Minibinder edits against reactive intermediate/imine deaminase

The target is reactive intermediate/imine deaminase from Pseudomonadota.

Target sequence: MKDLLPRGGHYVGARRTGDLVFTAGQVPRDDTRRIIGTTIEEQTAVVLRNLEATLKSVGAEMSDVIKVTVHLQHLKDVTRFNLEYSKHFIENAPVRTVVGSDLNGVLVEIDAIATIGGGEQEK

Starting binder: DEDIEELIEILERMYEAAPTDEEKFEALTKEFIEVLKEKYRRGSSIPKRVLEVFIETAEDLYNLYKRDSEILKAMIEWLRELLEAQ

Predicted starting complex, target first:
């Protein structure tokens, strides 16, 4: 194993092919897998910070994101989730699907598709 | 910023009414929606996407008869963040 710790042990955190980037599901955990945050707002902020870090590790940015899939432990959290989530996608918001899911100890999990430079080109 | 302060003031009145005064809360929520839509149409210092999110949120509160204090607090906090960024 090189200088990186495994991200869950069974998969890679992001895969880049040309300009396309696919991320694994981001969860509100730190690098020791401890859950950070107790509310949906706190966990959403952590997930989106982890998403940004994952994107940057392969040369992408949040503005490159074109699609997100959101899993919520409780669909009743969607309005509070949206208020925090929207702060991170004010410009060039991606298309999105939100579903309810049984998550492993967390309230929210997000994966993304990005294209390098794709989120900022509009004509 | 007058636009941000106006919205915070209405939200604070909604927050105060939410636990006990359903009729006042509904009237304030309707007022809030109208103010948001006018700022969206006319233009303001608040990004249009923030106004869109707030309109959708406020319409959910109004149409679904929700008096959720956590949603109101989150909206106030977001506006305060915008005010501080100026």
């Amino acid at each position: 194993m090189k200088d990186l710790l495994p991200r869950g042990g069974h998969y890679v955190g992001a895969r880049r092919t040309g300009d396309l980037v696919f991320t694994a599901g981001q969860v509100p955990r730190d690098d020791t897998r401890r859950i950070i945050g107790t509310t949906i707002e706190e966990q959403t902020a952590v997930v989106l910070r982890n998403l940004e870090a994952t994107l940057k590790s392969v040369g992408a940015e949040m503005s490159d994101v074109i699609k997100v899939t959101v899993h919520l432990q409780h669909l009743k959290d969607v309005t509070r989730f949206n208020l925090e989530y929207s702060k991170h996608f004010i410009e060039n918001a991606p298309v999105r699907t939100v579903v309810g899911s049984d998550l492993n100890g967390v309230l929210v999990e997000i994966d993304a598709i990005a294209t390098i430079g794709g989120g900022e080109q509009e004509k | 910023d007058e636009d941000i302060e106006e919205l915070i003031e209405i939200l604070e009145r909604m927050y105060e009414a939410a636990p006990t005064d359903e009729e006042k809360f509904e009237a304030l929520t309707k007022e809030f929606i109208e103010v948001l839509k006018e700022k969206y149409r006319r233009g303001s210092s608040i990004p249009k996407r923030v106004l869109e999110v707030f309109i959708e949120t406020a319409e959910d509160l109004y149409n679904l008869y929700k008096r959720d204090s956590e949603i109101l607090k989150a909206m106030i906090e977001w506006l305060r963040e915008l005010l501080e960024a100026q």

All structures and binding effects here, however plausible, are computed and not measured.

The first mutant, p.Val50Leu/p.Thr57Leu, is a poorer predicted binder than the starting design. Both edits enlarge side chains on binder helix 3, where Val50 only grazes the target's Ile90 and Thr57 rests on its Thr79. The mutant has no reliable pose, so crowding is only a guess. The starting design remains the template.

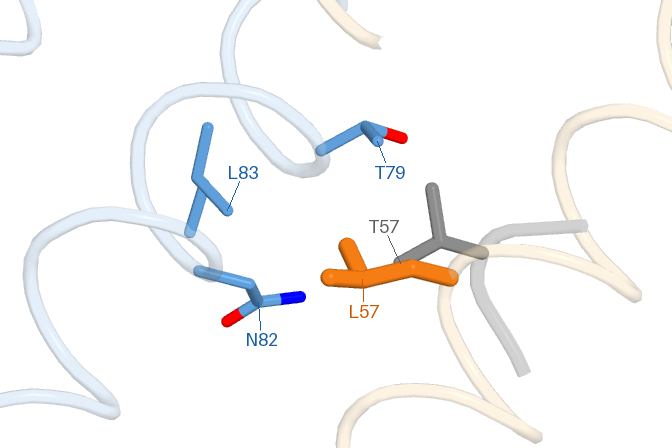
The p.Thr57Leu edit by target Thr79, Asn82 and Leu83, with the old side chain gray, the new one orange and target residues blue. Each close-up shows one of several predicted models, with close polar atoms joined by dashes; the discussion ignores those that don't recur across predictions.

With p.Thr57Ala/p.Trp78Arg, predicted binding is about unchanged. Trp78, on helix 4, lies across the target's Leu83, Ser86, Lys87 and Ile90, whereas arginine keeps only Lys87. Ala57 just brushes the target, but binder Val53 gains target Leu83, and binder Asp60 packs against and hydrogen-bonds to target Thr79. These gains may offset the lost ring. The template stays.

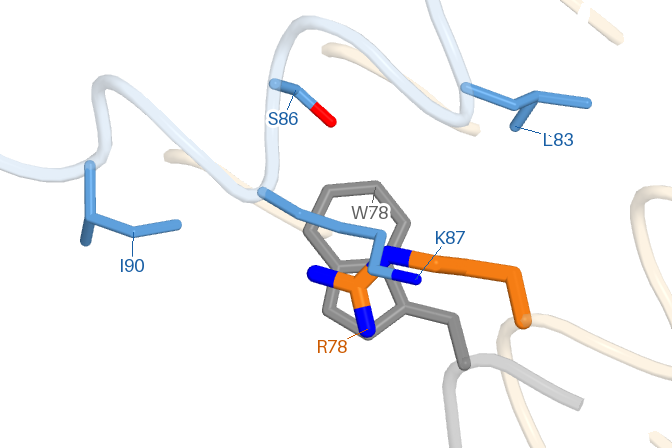
The p.Trp78Arg edit beside target Leu83, Ser86, Lys87 and Ile90.

The mutant p.Glu70Arg/p.Ala74Ser, with both edits on helix 4, is predicted to stabilize the complex. Arg70 lies against the target's Arg80, as the glutamate did, despite now sharing its charge. Ser74 lightly touches target Leu83, like the alanine, and also Glu41. Arginines can stack their flat ends, but the contacts do not clearly explain the gain. This becomes the template.

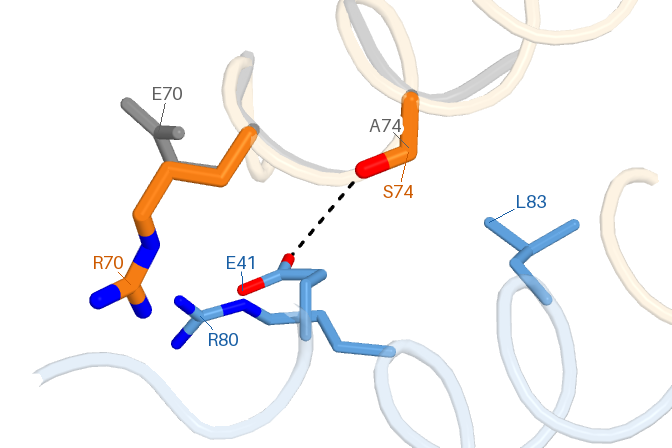
The p.Glu70Arg/p.Ala74Ser edits with target Glu41, Arg80 and Leu83.

Next, p.Asp1Ser/p.Thr57Ala is predicted to bind more tightly. The binder's first residue has no lasting target contact in either form. Thr57 meets the target's Leu83 in this template, and alanine keeps that contact. Binder Asp60 now packs against target Thr79, and binder Tyr65 hydrogen-bonds to the backbone of target Lys76. A smaller residue 57 may let helix 3 settle closer, though its effect is not isolated. Both edits are carried forward.

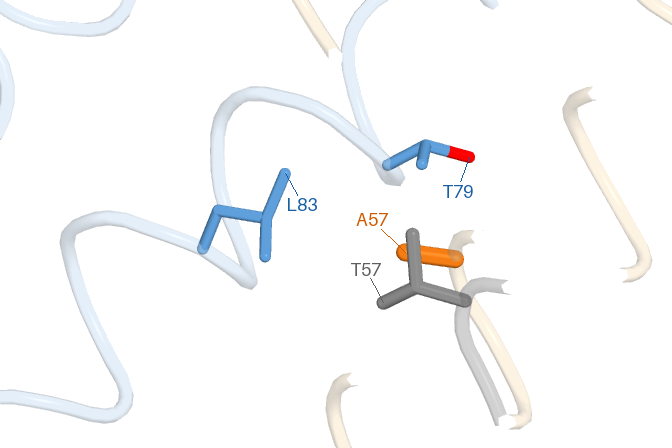
The p.Thr57Ala edit next to target Thr79 and Leu83.

The helix 3 pair p.Arg49Leu/p.Val53Pro is predicted to destabilize the complex. Leu49 extends the arginine's contact with target Ile90 along the loop to Ala93, and Pro53 stays on target Ser86. Despite further new contacts, the recent Asp60 packing and Tyr65 hydrogen bond vanish, and binder Trp78 leaves target Leu83. Proline lacks a backbone amide hydrogen and may distort the helix. Neither edit is kept.

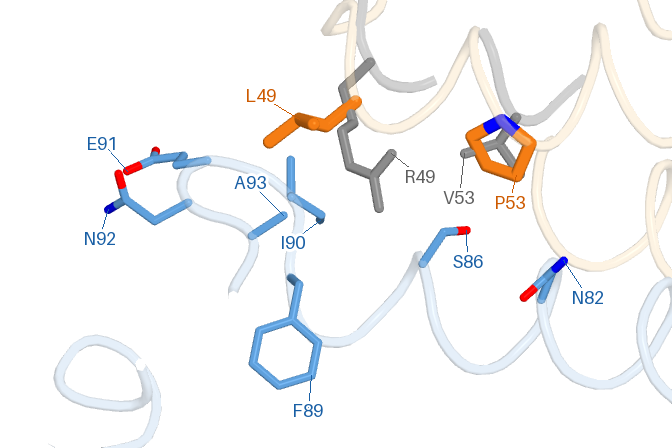
The p.Arg49Leu/p.Val53Pro edits near target Asn82, Ser86 and the stretch from Phe89 to Ala93.

The mutant p.Lys39Phe/p.Leu64Asn is a better predicted binder. Neither position, on helices 2 and 3 respectively, holds a target contact before or after. Binder Ile71 gains the target's Leu83, while Tyr65 loses its hydrogen bond and Asp60 its packing on target Thr79, though Asp60 is hydrogen-bonded to that residue in this model. The benefit is presumably indirect, perhaps through how the binder's helices sit together. This mutant takes over as the template.

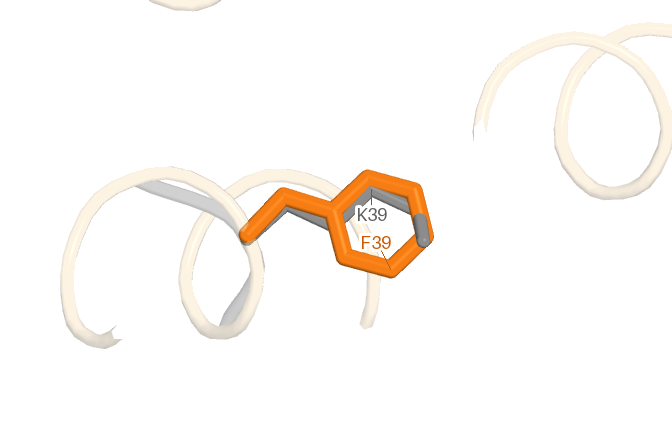
The p.Lys39Phe edit, with no target residue near enough to draw.

For p.Arg49Trp/p.Asp60Ser, both on helix 3, predicted binding is much weaker. The binder adopts another pose, with Trp49 on the target's Leu83 instead of Ile90, and Ser60 lacks the aspartate's hydrogen bond to target Thr79. Either the bulky ring or the shorter, uncharged serine could unsettle the original placement. The template is unchanged.

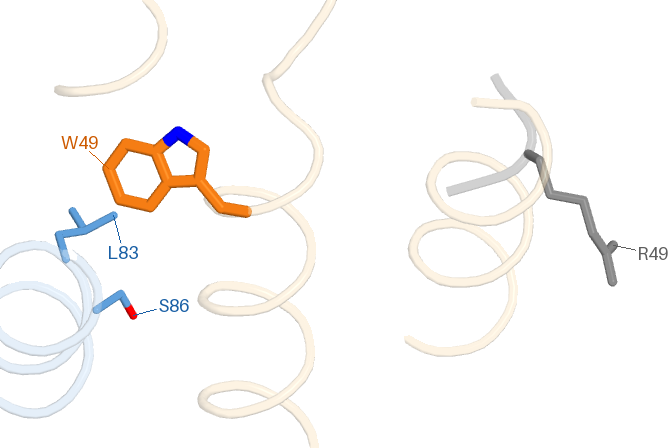
The p.Arg49Trp edit with target Leu83 and Ser86, the old binder laid onto the new pose.

The mutant p.Arg49Ser/p.Phe54Lys is predicted to destabilize the complex greatly. Ser49 trades packing on the target's Ile90 for a hydrogen bond to its backbone, and binder Pro47 picks up the packing. Phe54, also on helix 3, covers target Leu83, but lysine does not, and binder Ile71 loses that leucine too. A charged side chain is probably a poor partner for this hydrophobic spot. The edits are dropped.

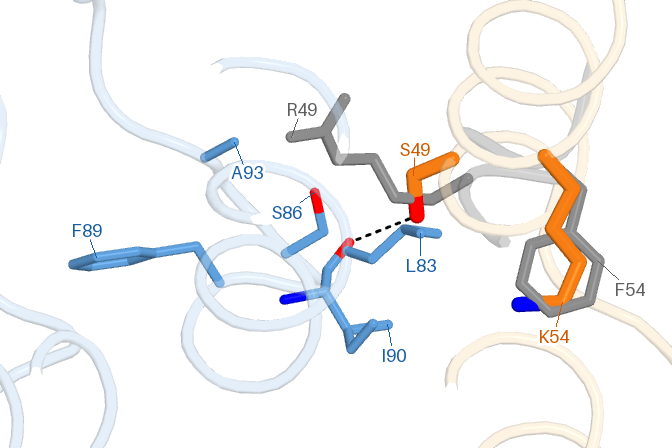
The p.Arg49Ser/p.Phe54Lys edits with target Leu83, Ser86, Phe89, Ile90 and Ala93.

A far poorer predicted binder comes from p.Ala57Leu/p.Asp60Asn. In the template, Ala57 sits on the target's Leu83 and Asp60 bonds to its Thr79, but the mutant cannot be placed with confidence. Leucine at 57 again accompanies an uncertain pose, suggesting limited room, although the lost charge at 60 may contribute. The template stands.

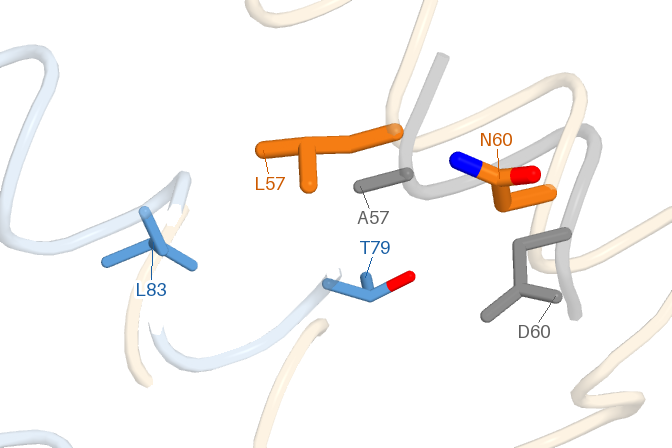
The p.Ala57Leu/p.Asp60Asn edits by target Thr79 and Leu83.

The mutant p.Ala57Ser/p.Arg70Phe is predicted to bind more weakly. Ser57 still meets the target's Leu83, and Phe70 still meets its Arg80, without the like charge. The contacts leave the loss unexplained, though serine is a less natural neighbor for leucine than alanine is. Removing the apparent repulsion is not enough to help here, and the template is retained.

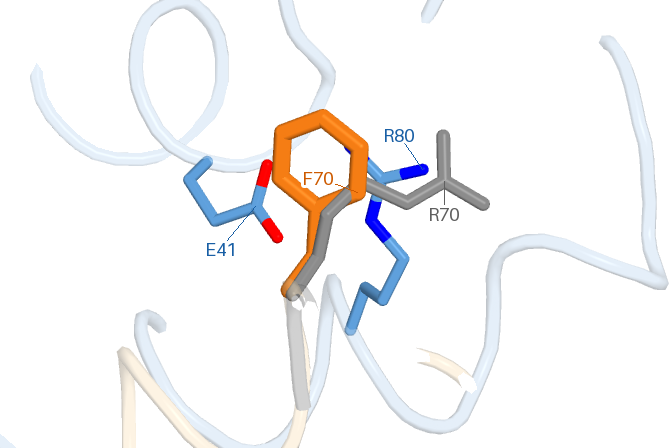
The p.Arg70Phe edit near target Glu41 and Arg80.

Restoring the starting residues with p.Arg70Glu/p.Ser74Ala is predicted to destabilize the complex severely. The pose changes, and the contacts of Arg70 with target Arg80 and of Ser74 with target Leu83 disappear. Glutamate looks like the obvious partner for arginine, yet no salt bridge forms. The template keeps Arg70 and Ser74, whose individual shares remain unknown.

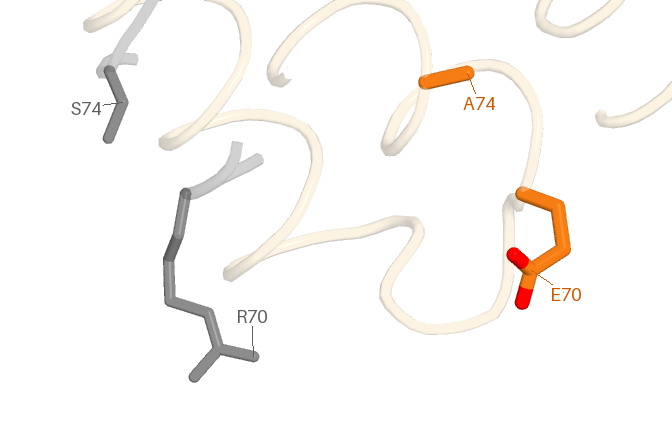
The p.Arg70Glu/p.Ser74Ala edits, the old binder laid onto the new pose, with no target residue near enough to draw.

The mutant p.Ala57Gln/p.Glu81Met is predicted to bind far more weakly. No dependable pose emerges. Glutamine may be too long for alanine's place against the target's Leu83, and neutral methionine cannot replace the salt bridge from Glu81, on helix 4, to target Lys87. Neither edit is carried forward.

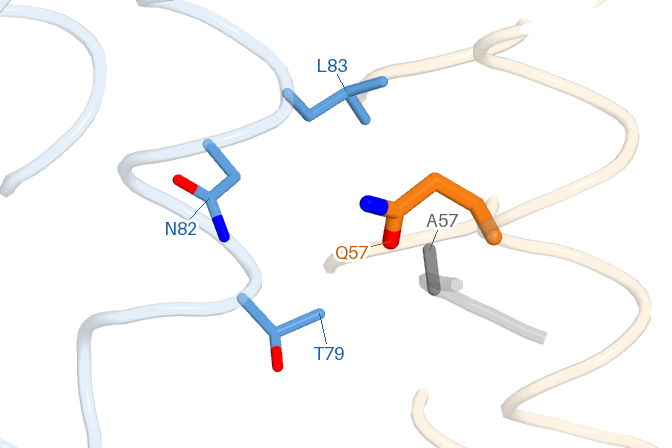
The p.Ala57Gln edit beside target Thr79, Asn82 and Leu83.

With p.Ala57Ser/p.Trp78Gln, the design is a much poorer predicted binder. Ser57 only skims the target's Thr79 and Leu83. Gln78 retains target Lys87 and hydrogen-bonds to the Leu83 backbone, but gives up the tryptophan's wider packing, and binder Ile71 also leaves Leu83. Unlike in the earlier Arg78 mutant, no new packing appears elsewhere, which may explain the difference. The template holds.

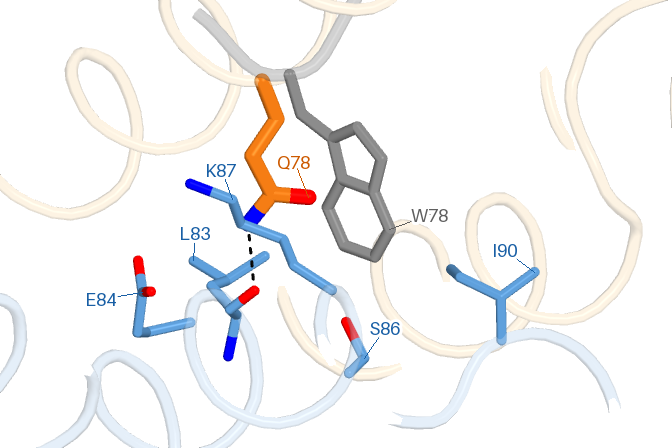
The p.Trp78Gln edit with target Leu83, Glu84, Ser86, Lys87 and Ile90.

Predicted binding is also much weaker for p.Arg49Tyr/p.Ala57Lys. The template's contacts from these positions, with target Ile90 and Leu83 respectively, cannot be followed because the pose is uncertain. Lysine fits the pattern of large residues faring badly at 57, but the rigid ring at 49 may matter too. The template remains.

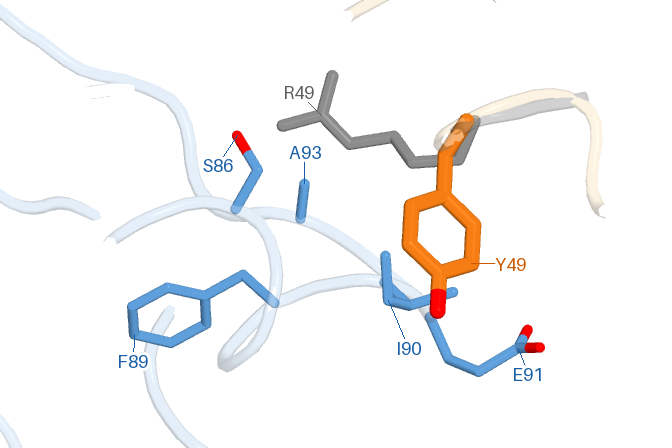
The p.Arg49Tyr edit, laid onto the earlier pose, near target Ser86, Phe89, Ile90, Glu91 and Ala93.

The helix 4 mutant p.Met75Tyr/p.Trp78Asn is predicted to destabilize the complex strongly. Met75 and Trp78 both cover the target's Leu83 in the template, and the mutant finds no trustworthy pose. Tyrosine may fit less readily than flexible methionine, while asparagine offers little nonpolar surface. Both edits are discarded.

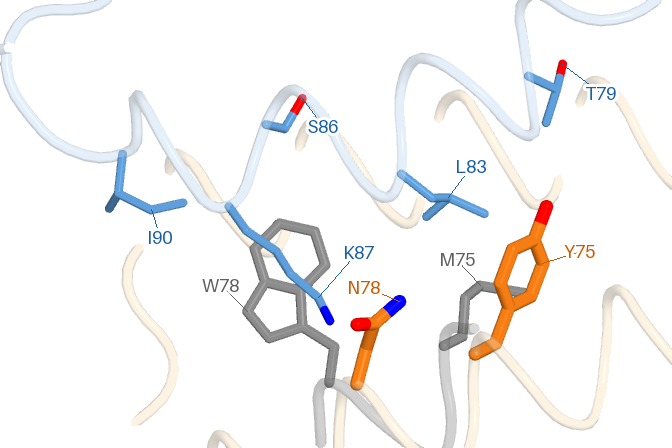
The p.Trp78Asn/p.Met75Tyr edits, laid onto the earlier pose, with target Thr79, Leu83, Ser86, Lys87 and Ile90.

The mutant p.Phe54Arg/p.Trp78Tyr is a far poorer predicted binder. Arg54 hardly reaches the target's Leu83, which phenylalanine covered, and Tyr78 keeps only target Lys87. Binder Ile71 and Ser74 lose Leu83, and the Glu81 salt bridge breaks. A new hydrogen bond from binder Arg49 to the backbone of target Phe89 apparently cannot compensate. The template is kept.

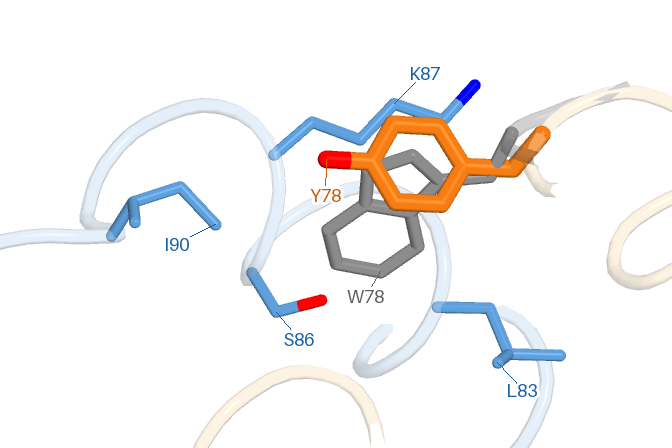
The p.Trp78Tyr edit beside target Leu83, Ser86, Lys87 and Ile90.

The best design is therefore p.Asp1Ser/p.Lys39Phe/p.Thr57Ala/p.Leu64Asn/p.Glu70Arg/p.Ala74Ser. It is predicted to bind far more tightly than the starting design, with a confidently modelled interface.

Final binder: SEDIEELIEILERMYEAAPTDEEKFEALTKEFIEVLKEFYRRGSSIPKRVLEVFIEAAEDLYNNYKRDSRILKSMIEWLRELLEAQ

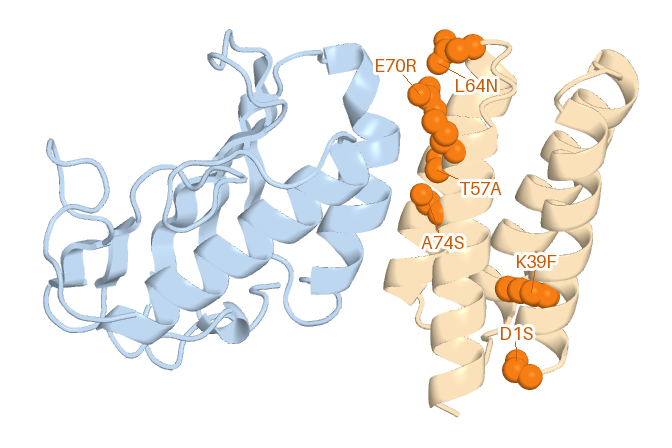
The final complex, target pale blue and binder pale orange, with side chains that differ from the start as orange spheres.

The predictions favor a binder that surrounds the target's Leu83 with mostly nonpolar side chains: Phe54, Ile71, Met75 and Trp78, alongside small Ala57 and Ser74. Trp78 also spans target Ser86, Lys87 and Ile90, supported by binder Val53 on Ser86 and Arg49 on Ile90. At the edges they favor Asp60 hydrogen-bonding to target Thr79, Glu81 pairing with target Lys87, and Arg70 against target Arg80 when accompanied by Ser74.

They disfavor large residues at binder position 57, positive charges at 54, aromatic rings at 49 and proline at 53. Replacing Trp78 at best breaks even. Since every edit comes with a partner, these preferences are inferences rather than isolated effects.